Client: The target is phosphocarrier protein HPr from Bacillota, and the binder is a 79-residue minibinder.
Target sequence: MHTVRLESRYGAADGLTPPIAAKIAECASKYKAHLSIVAGGRMTQIESLISVLSMDLRRGLPLTIVAEGPDAEAAAEDMRKLIEG
Starting binder sequence: SPRLSIEELLERKKTLGPEPLEKMRKEAEDFHRAAPRMSPELREETAQALMESMIRMFRRYRRELRRRLGGGEEEEEEQ

Predicted starting complex, target first:
Amino acid sequence: MHTVRLESRYGAADGLTPPIAAKIAECASKYKAHLSIVAGGRMTQIESLISVLSMDLRRGLPLTIVAEGPDAEAAAEDMRKLIEG
Amino acid sequence: SPRLSIEELLERKKTLGPEPLEKMRKEAEDFHRAAPRMSPELREETAQALMESMIRMFRRYRRELRRRLGGGEEEEEEQ
Repeated sequence: MHTVRLESRYGAADGLTPPIAAKIAECASKYKAHLSIVAGGRMTQIESLISVLSMDLRRGLPLTIVAEGPDAEAAAEDMRKLIEG
Repeated sequence: SPRLSIEELLERKKTLGPEPLEKMRKEAEDFHRAAPRMSPELREETAQALMESMIRMFRRYRRELRRRLGGGEEEEEEQ
């Protein structure tokens, strides 16, 4: 199992919105790796738009992107770019 | 010949992962379960974002399927 962890910060000024949550879920769906976000001591698996909306992400909030799978590096990097805006 | 065998075509189709219809069904089910707890404004915005996301995913899936089944083209050396 190949695992990648990238430190990041949430970039969007207005926090997490449904359009952004949809883009996050779409980004994850492009890869075979399983992606999660750790923020505020809580780990959330990126499985759907709804699961993403459950997170309380605000501008500047530090977070860790965790990706597990054969394409974990590409997935985590793509997700970091999206998260940071 | 650069044509792919039936087995190679099926294998390339498998690498696309689950069909968008299955993802759309799961996303819709998740939304239906969550929607009663949303404000009307959030529910409407979420439904719109979900619909647009599914359309983009479906278009991407069709484009990738056409590329793989249409014989995208550099030949592969196979044993």
Every structure and every binding outcome discussed here is a model's computation, not a laboratory measurement. The first variant changes helix 3 of the binder at three places: L to F at position 42, S to P at position 53 and R to W at position 56. How does it compare with the starting design?

Consultant: It is predicted to diminish binding sharply, so the starting design remains the incumbent. There, the binder's L42 rests against the target's P18, S53 hydrogen-bonds to the target's E26, and R56 forms a salt bridge with E26 despite lying near the like-charged K23. With the mutations in place, the model no longer settles on a bound arrangement. Proline is a poor fit inside a helix, so S53P is a likely contributor, though the three changes can't be separated.

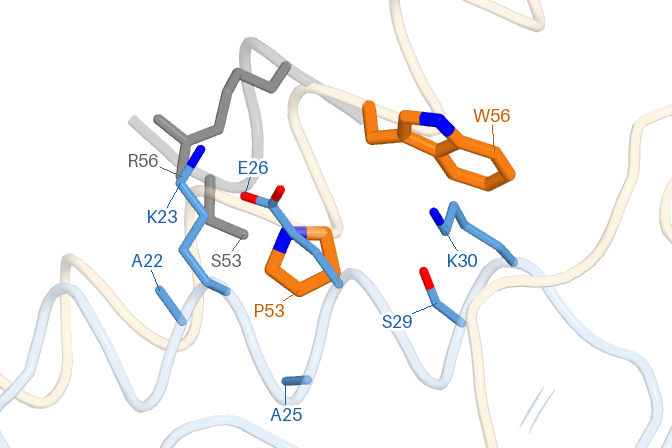
R56W and S53P laid onto the earlier design's pose, with the old side chains in gray, the new ones in orange and target residues including K23, E26 and S29 in blue. Dashes in these pictures mark polar contacts in a single prediction; the text follows the consensus of the predictions, so the two can differ.

Client: Another variant of the starting design stays on helix 3, with E to Q at position 45, A to F at position 49 and R to F at position 60. What happens?

Consultant: Predicted binding is much reduced, and the incumbent is unchanged. Its E45 touches the target's P18, its small A49 lies against P18 and P19, and its R60 hydrogen-bonds to the target's S29. None of these contacts can be relied on in the variant, whose placement on the target is uncertain. Phenylalanine is far larger than alanine, so crowding at position 49 is a plausible cause, but not an isolated one.

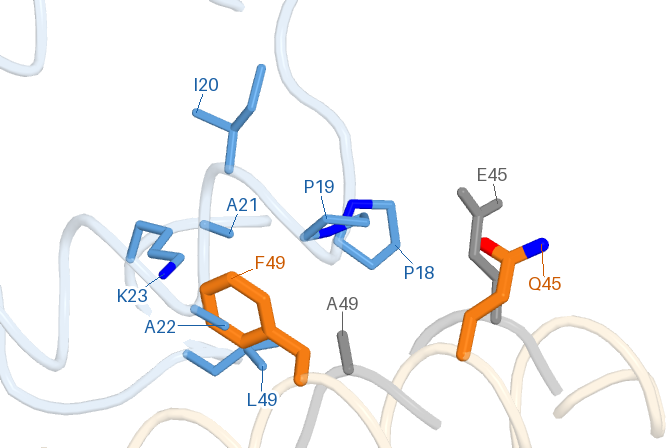
A49F and E45Q laid onto the earlier design's pose, near the target's P18, P19 and L49.

Client: What about L to V at position 42, E to K at position 45 and R to Q at position 56?

Consultant: This comes out far behind in the prediction, so none of it is kept. In the incumbent, L42 and E45 both contact the target's P18, while R56 pairs with the acidic E26. The model finds no dependable pose for V42, K45 and Q56. Glutamine carries no charge, so it can't replace arginine's salt bridge with E26; that may be part of the loss, alongside whatever the other two changes do.

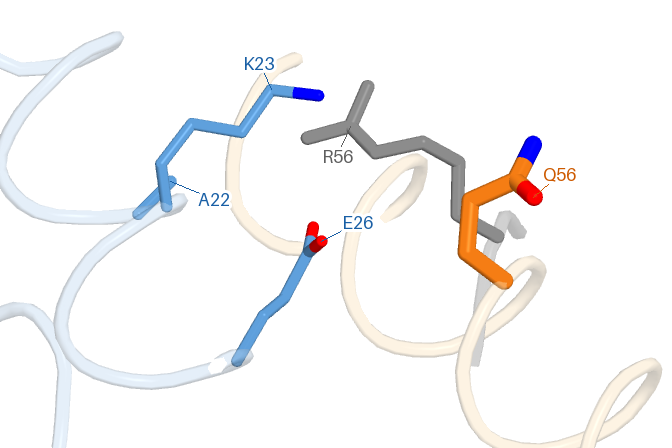
R56Q laid onto the earlier design's pose, beside the target's A22, K23 and E26.

Client: The next one leaves R56 alone. It combines L to V at position 42, L to V at position 50 and S to H at position 53.

Consultant: Computed binding goes down by a large margin, and the incumbent holds. This time there is a pose to inspect. V42 loses the contact with the target's P18, V50 keeps its predecessor's contact with L49, and H53 touches A25, E26 and L49 but gives up the hydrogen bond to E26. Elsewhere, the binder's E27 gains contacts with L49 and I50, while A34 loses I50, T46 loses P18 and A49 loses P19. With gains and losses mixed, the contacts don't show which mutation matters most.

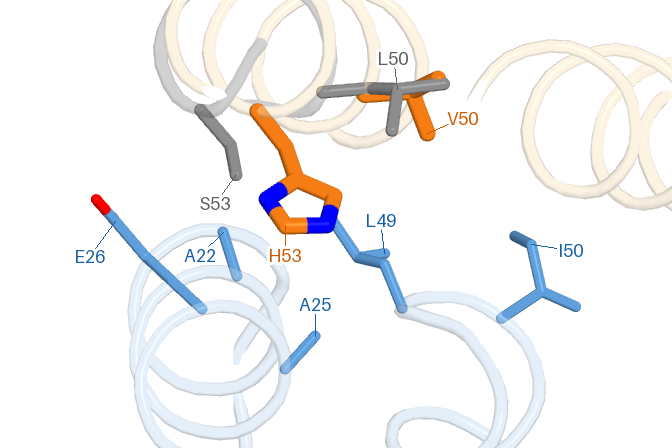
S53H and L50V beside the target's A25, E26, L49 and I50.

Client: Now a variant that reaches into helix 1: K to N at position 13 and T to S at position 15, together with L to E at position 42 on helix 3.

Consultant: Predicted binding is essentially unchanged, so the incumbent keeps its place and these mutations are dropped. Positions 13 and 15 have no steady contact with the target before or after. E42 does lose L42's contact with the target's P18, swapping a greasy side chain for a charged one. Since the total barely moves, that single contact probably contributes little, unless the helix 1 changes offset its loss.

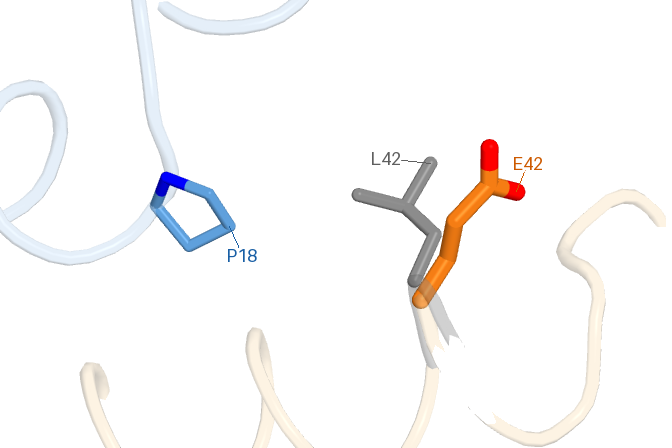
L42E near the target's P18.

Client: Does it help to alter charges on helix 3, with E to R at position 45, R to Y at position 56 and R to E at position 60?

Consultant: No; the variant is predicted to diminish binding severely, and the incumbent stands. It starts from E45 against the target's P18, R56 in its salt bridge with E26, and R60 hydrogen-bonded to S29. After the changes, the model can't place the binder with any certainty. Tyrosine lacks the positive charge that arginine offers E26, which may be one reason, but all three positions changed together.

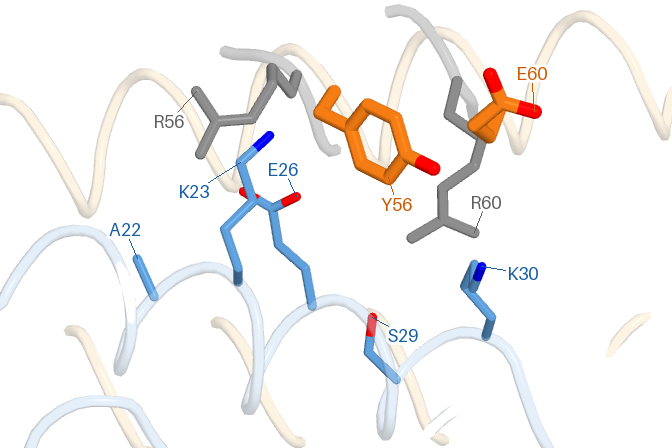
R56Y and R60E laid onto the earlier design's pose, near the target's E26, S29 and K30.

Client: Another variant spans two helices: K to E at position 23 on helix 2, with E to Y at position 45 and R to M at position 56 on helix 3.

Consultant: It falls well behind in the prediction, leaving the incumbent as it was. The binder's K23 makes only slight contact with the target's S29, so the established contacts at risk are E45 with P18 and R56 with E26. No trustworthy pose shows what E23, Y45 and M56 do instead. Methionine is uncharged and can't form the salt bridge with E26, a likely but unproven part of the problem.

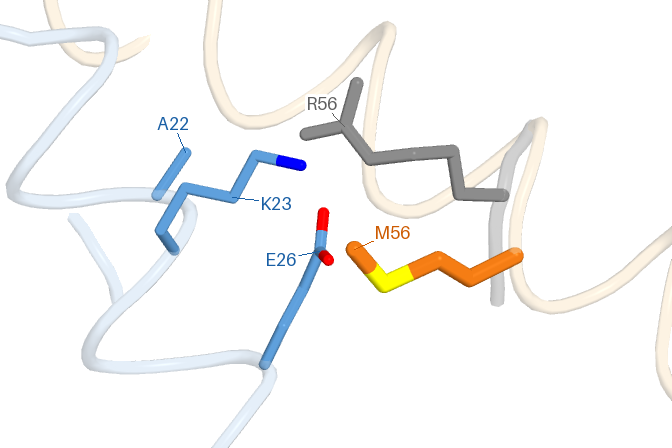
R56M laid onto the earlier design's pose, beside the target's A22, K23 and E26.

Client: Here the charge at position 56 is preserved. The mutations are R to K there, L to V at position 50 and M to L at position 57.

Consultant: Even so, computed binding goes down steeply, and the incumbent isn't replaced. In it, L50 touches the target's L49, R56 pairs with E26, and M57 also lies against E26. The variant's pose is too uncertain to compare contact by contact. Lysine keeps the positive charge, so lost charge can't explain this result. The cause could lie at any of the three positions, and the contacts don't say which.

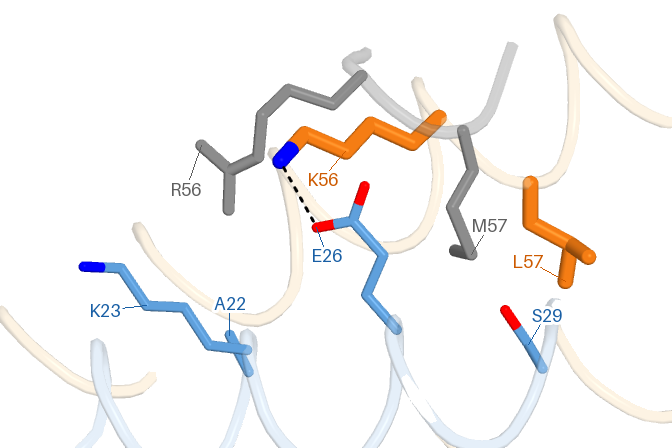
R56K and M57L beside the target's K23, E26 and S29.

Client: What follows from E to I at position 27 on helix 2, paired with R to T at position 56 on helix 3?

Consultant: A large predicted loss of binding, so both are discarded. The incumbent's E27 touches the target's S48 and hydrogen-bonds to the backbone of L49, while R56 supplies the salt bridge to E26. The model reaches no firm pose with I27 and T56. Isoleucine's side chain is nonpolar and can't make E27's hydrogen bond, which may hurt, although the change at position 56 could be just as important.

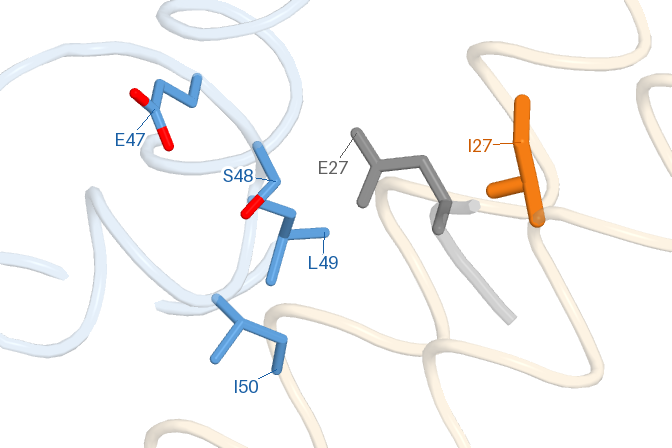
E27I laid onto the earlier design's pose, near the target's E47, S48, L49 and I50.

Client: Consider two aromatic side chains on helix 3: S to F at position 53 and R to Y at position 56.

Consultant: Predicted binding is strongly reduced, and the incumbent remains. F53 touches the target's A25 and E26, and Y56 also touches E26, but S53's hydrogen bond and R56's salt bridge to that residue are both gone. The binder's F31 gains I50 and R60 now bonds to the backbone of S29, yet A34, A49 and M57 lose contacts with I50, P19 and E26 respectively. Aromatic contact with an acidic residue seems a poor substitute for polar and charged pairing.

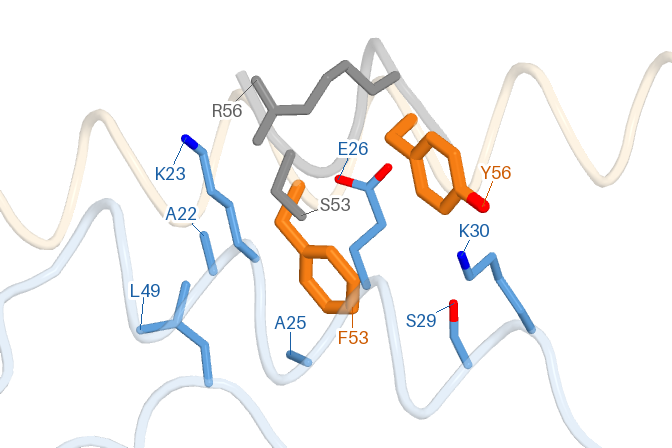
S53F and R56Y around the target's A25, E26 and S29.

Client: This variant has F to I at position 58 and R to F at position 60, both on helix 3.

Consultant: It is predicted to boost binding, and it becomes the incumbent, carrying I58 and F60 forward. Position 58 has no steady contact with the target either way. At position 60, arginine's hydrogen bond to the target's S29 gives way to phenylalanine resting against K30. The binder's K23 now hydrogen-bonds to the backbone of S29, and M57 reaches K30. An aromatic ring can sit well against lysine's long side chain, which may help, but F58I isn't separated from R60F.

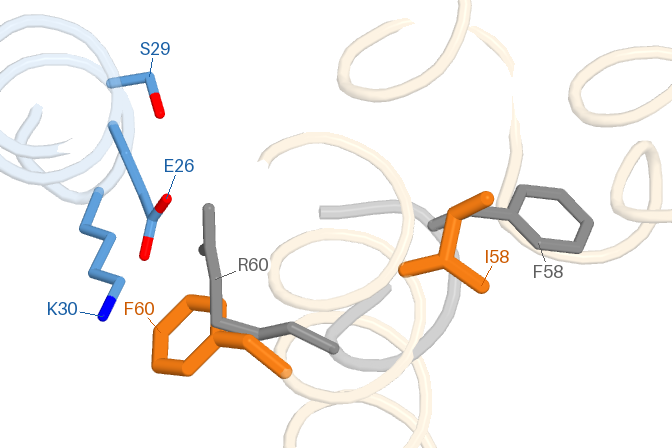
R60F and F58I beside the target's E26, S29 and K30.

Client: Against that new incumbent, what do T to D at position 15 and E to Q at position 27 do?

Consultant: Predicted binding is about level, so neither is adopted. Position 15 on helix 1 has no steady contact with the target. On helix 2, Q27 loses E27's touch on the target's L49 but keeps both the contact with S48 and the hydrogen bond to the backbone of L49. Glutamine is still polar, so a negative charge is probably not essential there.

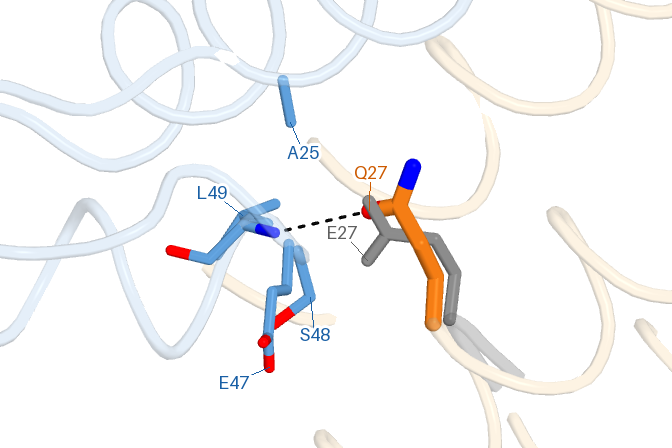
E27Q near the target's A25, E47, S48 and L49.

Client: How about F to W at position 31 on helix 2, with M to Q at position 38 in the following loop?

Consultant: The variant lands far behind in the prediction, and the incumbent stays. Both original side chains only graze the target's I50, and the model can't say with confidence where W31 and Q38 go. Contacts that slight don't account for so large a drop, and the pair leaves open which change is responsible.

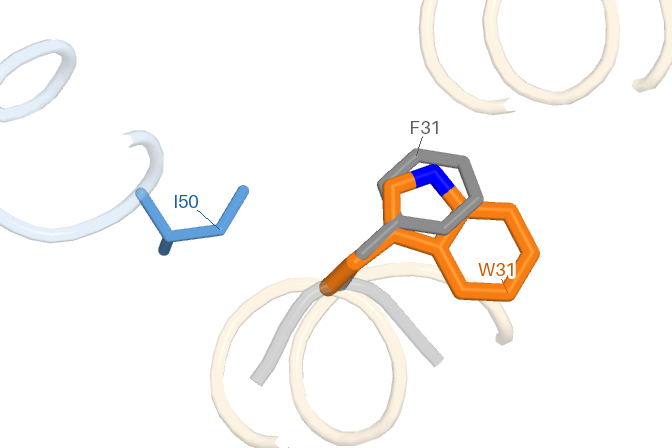
F31W laid onto the earlier design's pose, near the target's I50.

Client: E to Q at position 27 returns here, joined by R to E at position 3 on helix 1 and L to Q at position 21 on helix 2.

Consultant: Computed binding holds steady, and the incumbent is kept without these changes. Positions 3 and 21 have no steady target contact before or after. Q27 again keeps its contact with the target's S48 and its hydrogen bond to the backbone of L49, losing only the touch on L49 itself. That fits the inference that a polar side chain suffices at position 27.

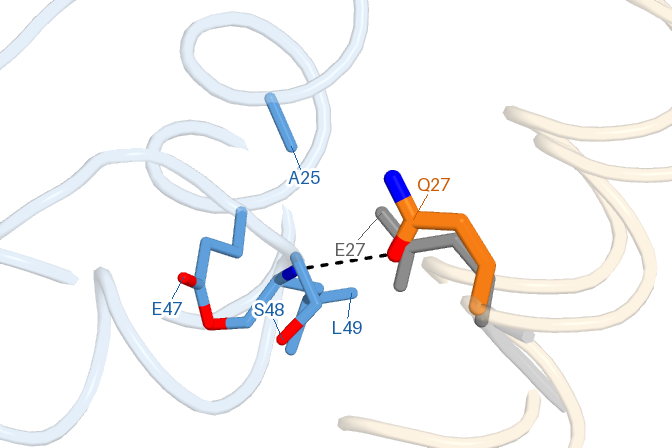
E27Q beside the target's A25, E47, S48 and L49.

Client: Next come K to N at position 13 and T to D at position 15 on helix 1, plus P to Y at position 20 on helix 2.

Consultant: This one comes out ahead in the prediction and takes over as the incumbent, adding N13, D15 and Y20 to I58 and F60. None of the three positions has a steady contact with the target, before or after. The one recorded gain is elsewhere: the binder's F31 now rests against the target's I50. How the mutations bring that about, or whether it explains the improvement, isn't clear from the contacts.

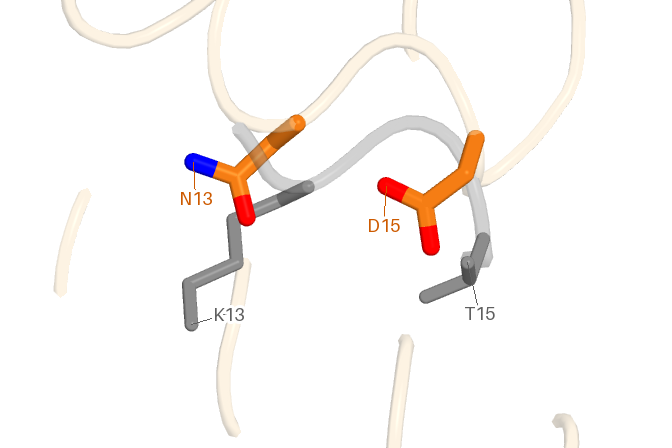
K13N and T15D on the binder, with no target residue close enough to be drawn.

Client: On that background, helix 2 takes E to R at position 22, M to L at position 24 and E to Q at position 27. Does the incumbent change?

Consultant: It does: predicted binding is improved, and R22, L24 and Q27 are carried forward. Positions 22 and 24 don't steadily touch the target, and Q27 preserves E27's contacts with S48 and L49. Around them, the binder's K23 gains a hydrogen bond to the backbone of Y31, and K26 forms a salt bridge with the target's E47. R56 and M57 lose contacts with K23 and K30. The new pairing of opposite charges at K26 may help, but no single mutation can claim the gain.

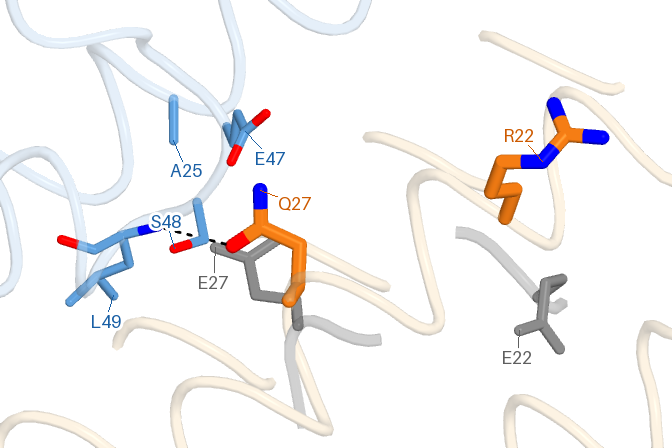
E27Q and E22R, with the target's A25, E47, S48 and L49.

Client: What if D becomes E at position 30 on helix 2, while L to K at position 42 and F to Y at position 60 alter helix 3?

Consultant: Predicted binding drops heavily, and the incumbent is retained. E30 keeps D30's hydrogen bond to the target's S48 but loses its contacts against S48 and I50. K42 still touches P18, and Y60 still touches K30. The binder's K23 also loses its hydrogen bonds to the backbones of S29 and Y31, and K26 its contact with E47. Glutamate's longer side chain may suit position 30 less well, though the other changes may share the blame.

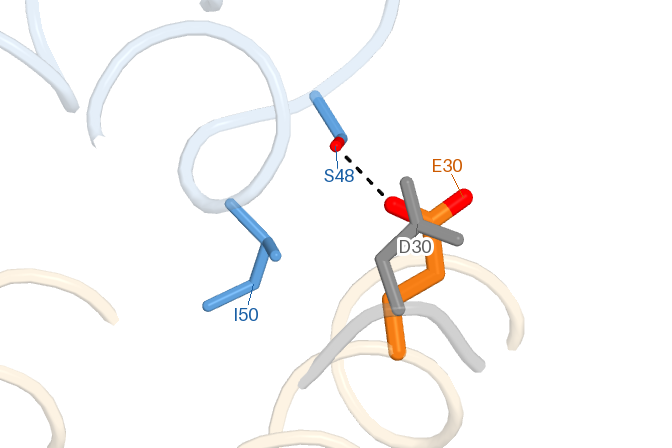
D30E near the target's S48 and I50.

Client: And the variant with K to R at position 26, D to Y at position 30 and M to L at position 57?

Consultant: It is predicted to weaken binding greatly, so the incumbent survives. There, K26 pairs with the target's E47, D30 hydrogen-bonds to S48 and touches I50, and M57 lies against E26 and S29. No reliable pose emerges for the replacements. R26 keeps the positive charge, whereas Y30 swaps a small acid for a bulky aromatic, perhaps the more disruptive change. M57L may matter too.

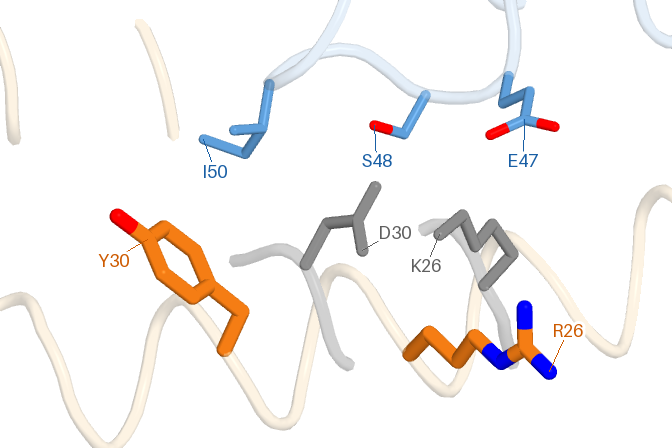
D30Y and K26R laid onto the earlier design's pose, near the target's E47, S48 and I50.

Client: Which design ends up best, and what does it teach about this target?

Consultant: The best is the incumbent that came from E22R, M24L and E27Q. It also carries K13N, T15D, P20Y, F58I and R60F, and its predicted binding is far better than the starting design's.
Final binder sequence: SPRLSIEELLERNKDLGPEYLRKLRKQAEDFHRAAPRMSPELREETAQALMESMIRMIRFYRRELRRRLGGGEEEEEEQ

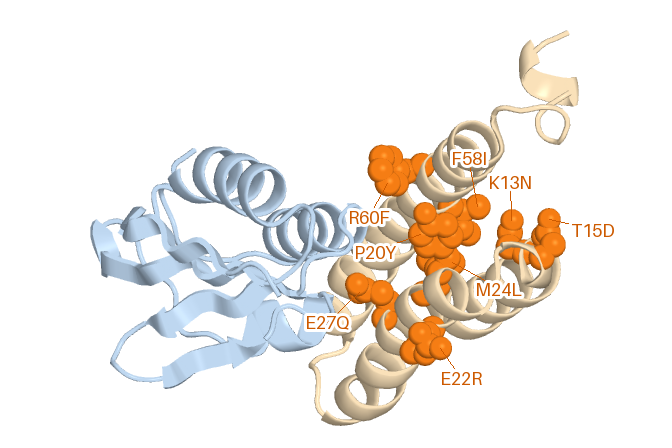
The whole final complex, with the target in pale blue, the binder in pale orange and the side chains that differ from the start as orange spheres.

The predictions favor a two-helix interface. On helix 2, the binder's K23 and K26 offer positive charge and hydrogen bonding to the target's S29, Y31 and E47. Position 27 wants a polar side chain: glutamine serves as well as glutamate, while the variant with isoleucine fares badly. D30 is best left as a short acid facing S48 and I50, since variants with glutamate or tyrosine there fall far behind. F31 and A34 supply nonpolar contact with I50.

On helix 3, A49 and L50 meet the target's P18, P19 and L49, and the predictions favor keeping the first small and the second leucine. S53 and R56 both engage E26. Every variant that changes either one does much worse, even with lysine at 56, so arginine is the safest choice there, although other mutations always came along. M57 is also best kept. Phenylalanine at position 60 looks favorable against K30, at least alongside I58.

Position 42 seems more forgiving, since a variant with glutamate there holds level. What to avoid, on these predictions, is proline within helix 3, bulk at position 49, and trading the polar and charged partners of E26 for aromatic ones. Mutations away from the interface can also accompany gains, for reasons the contacts don't reveal.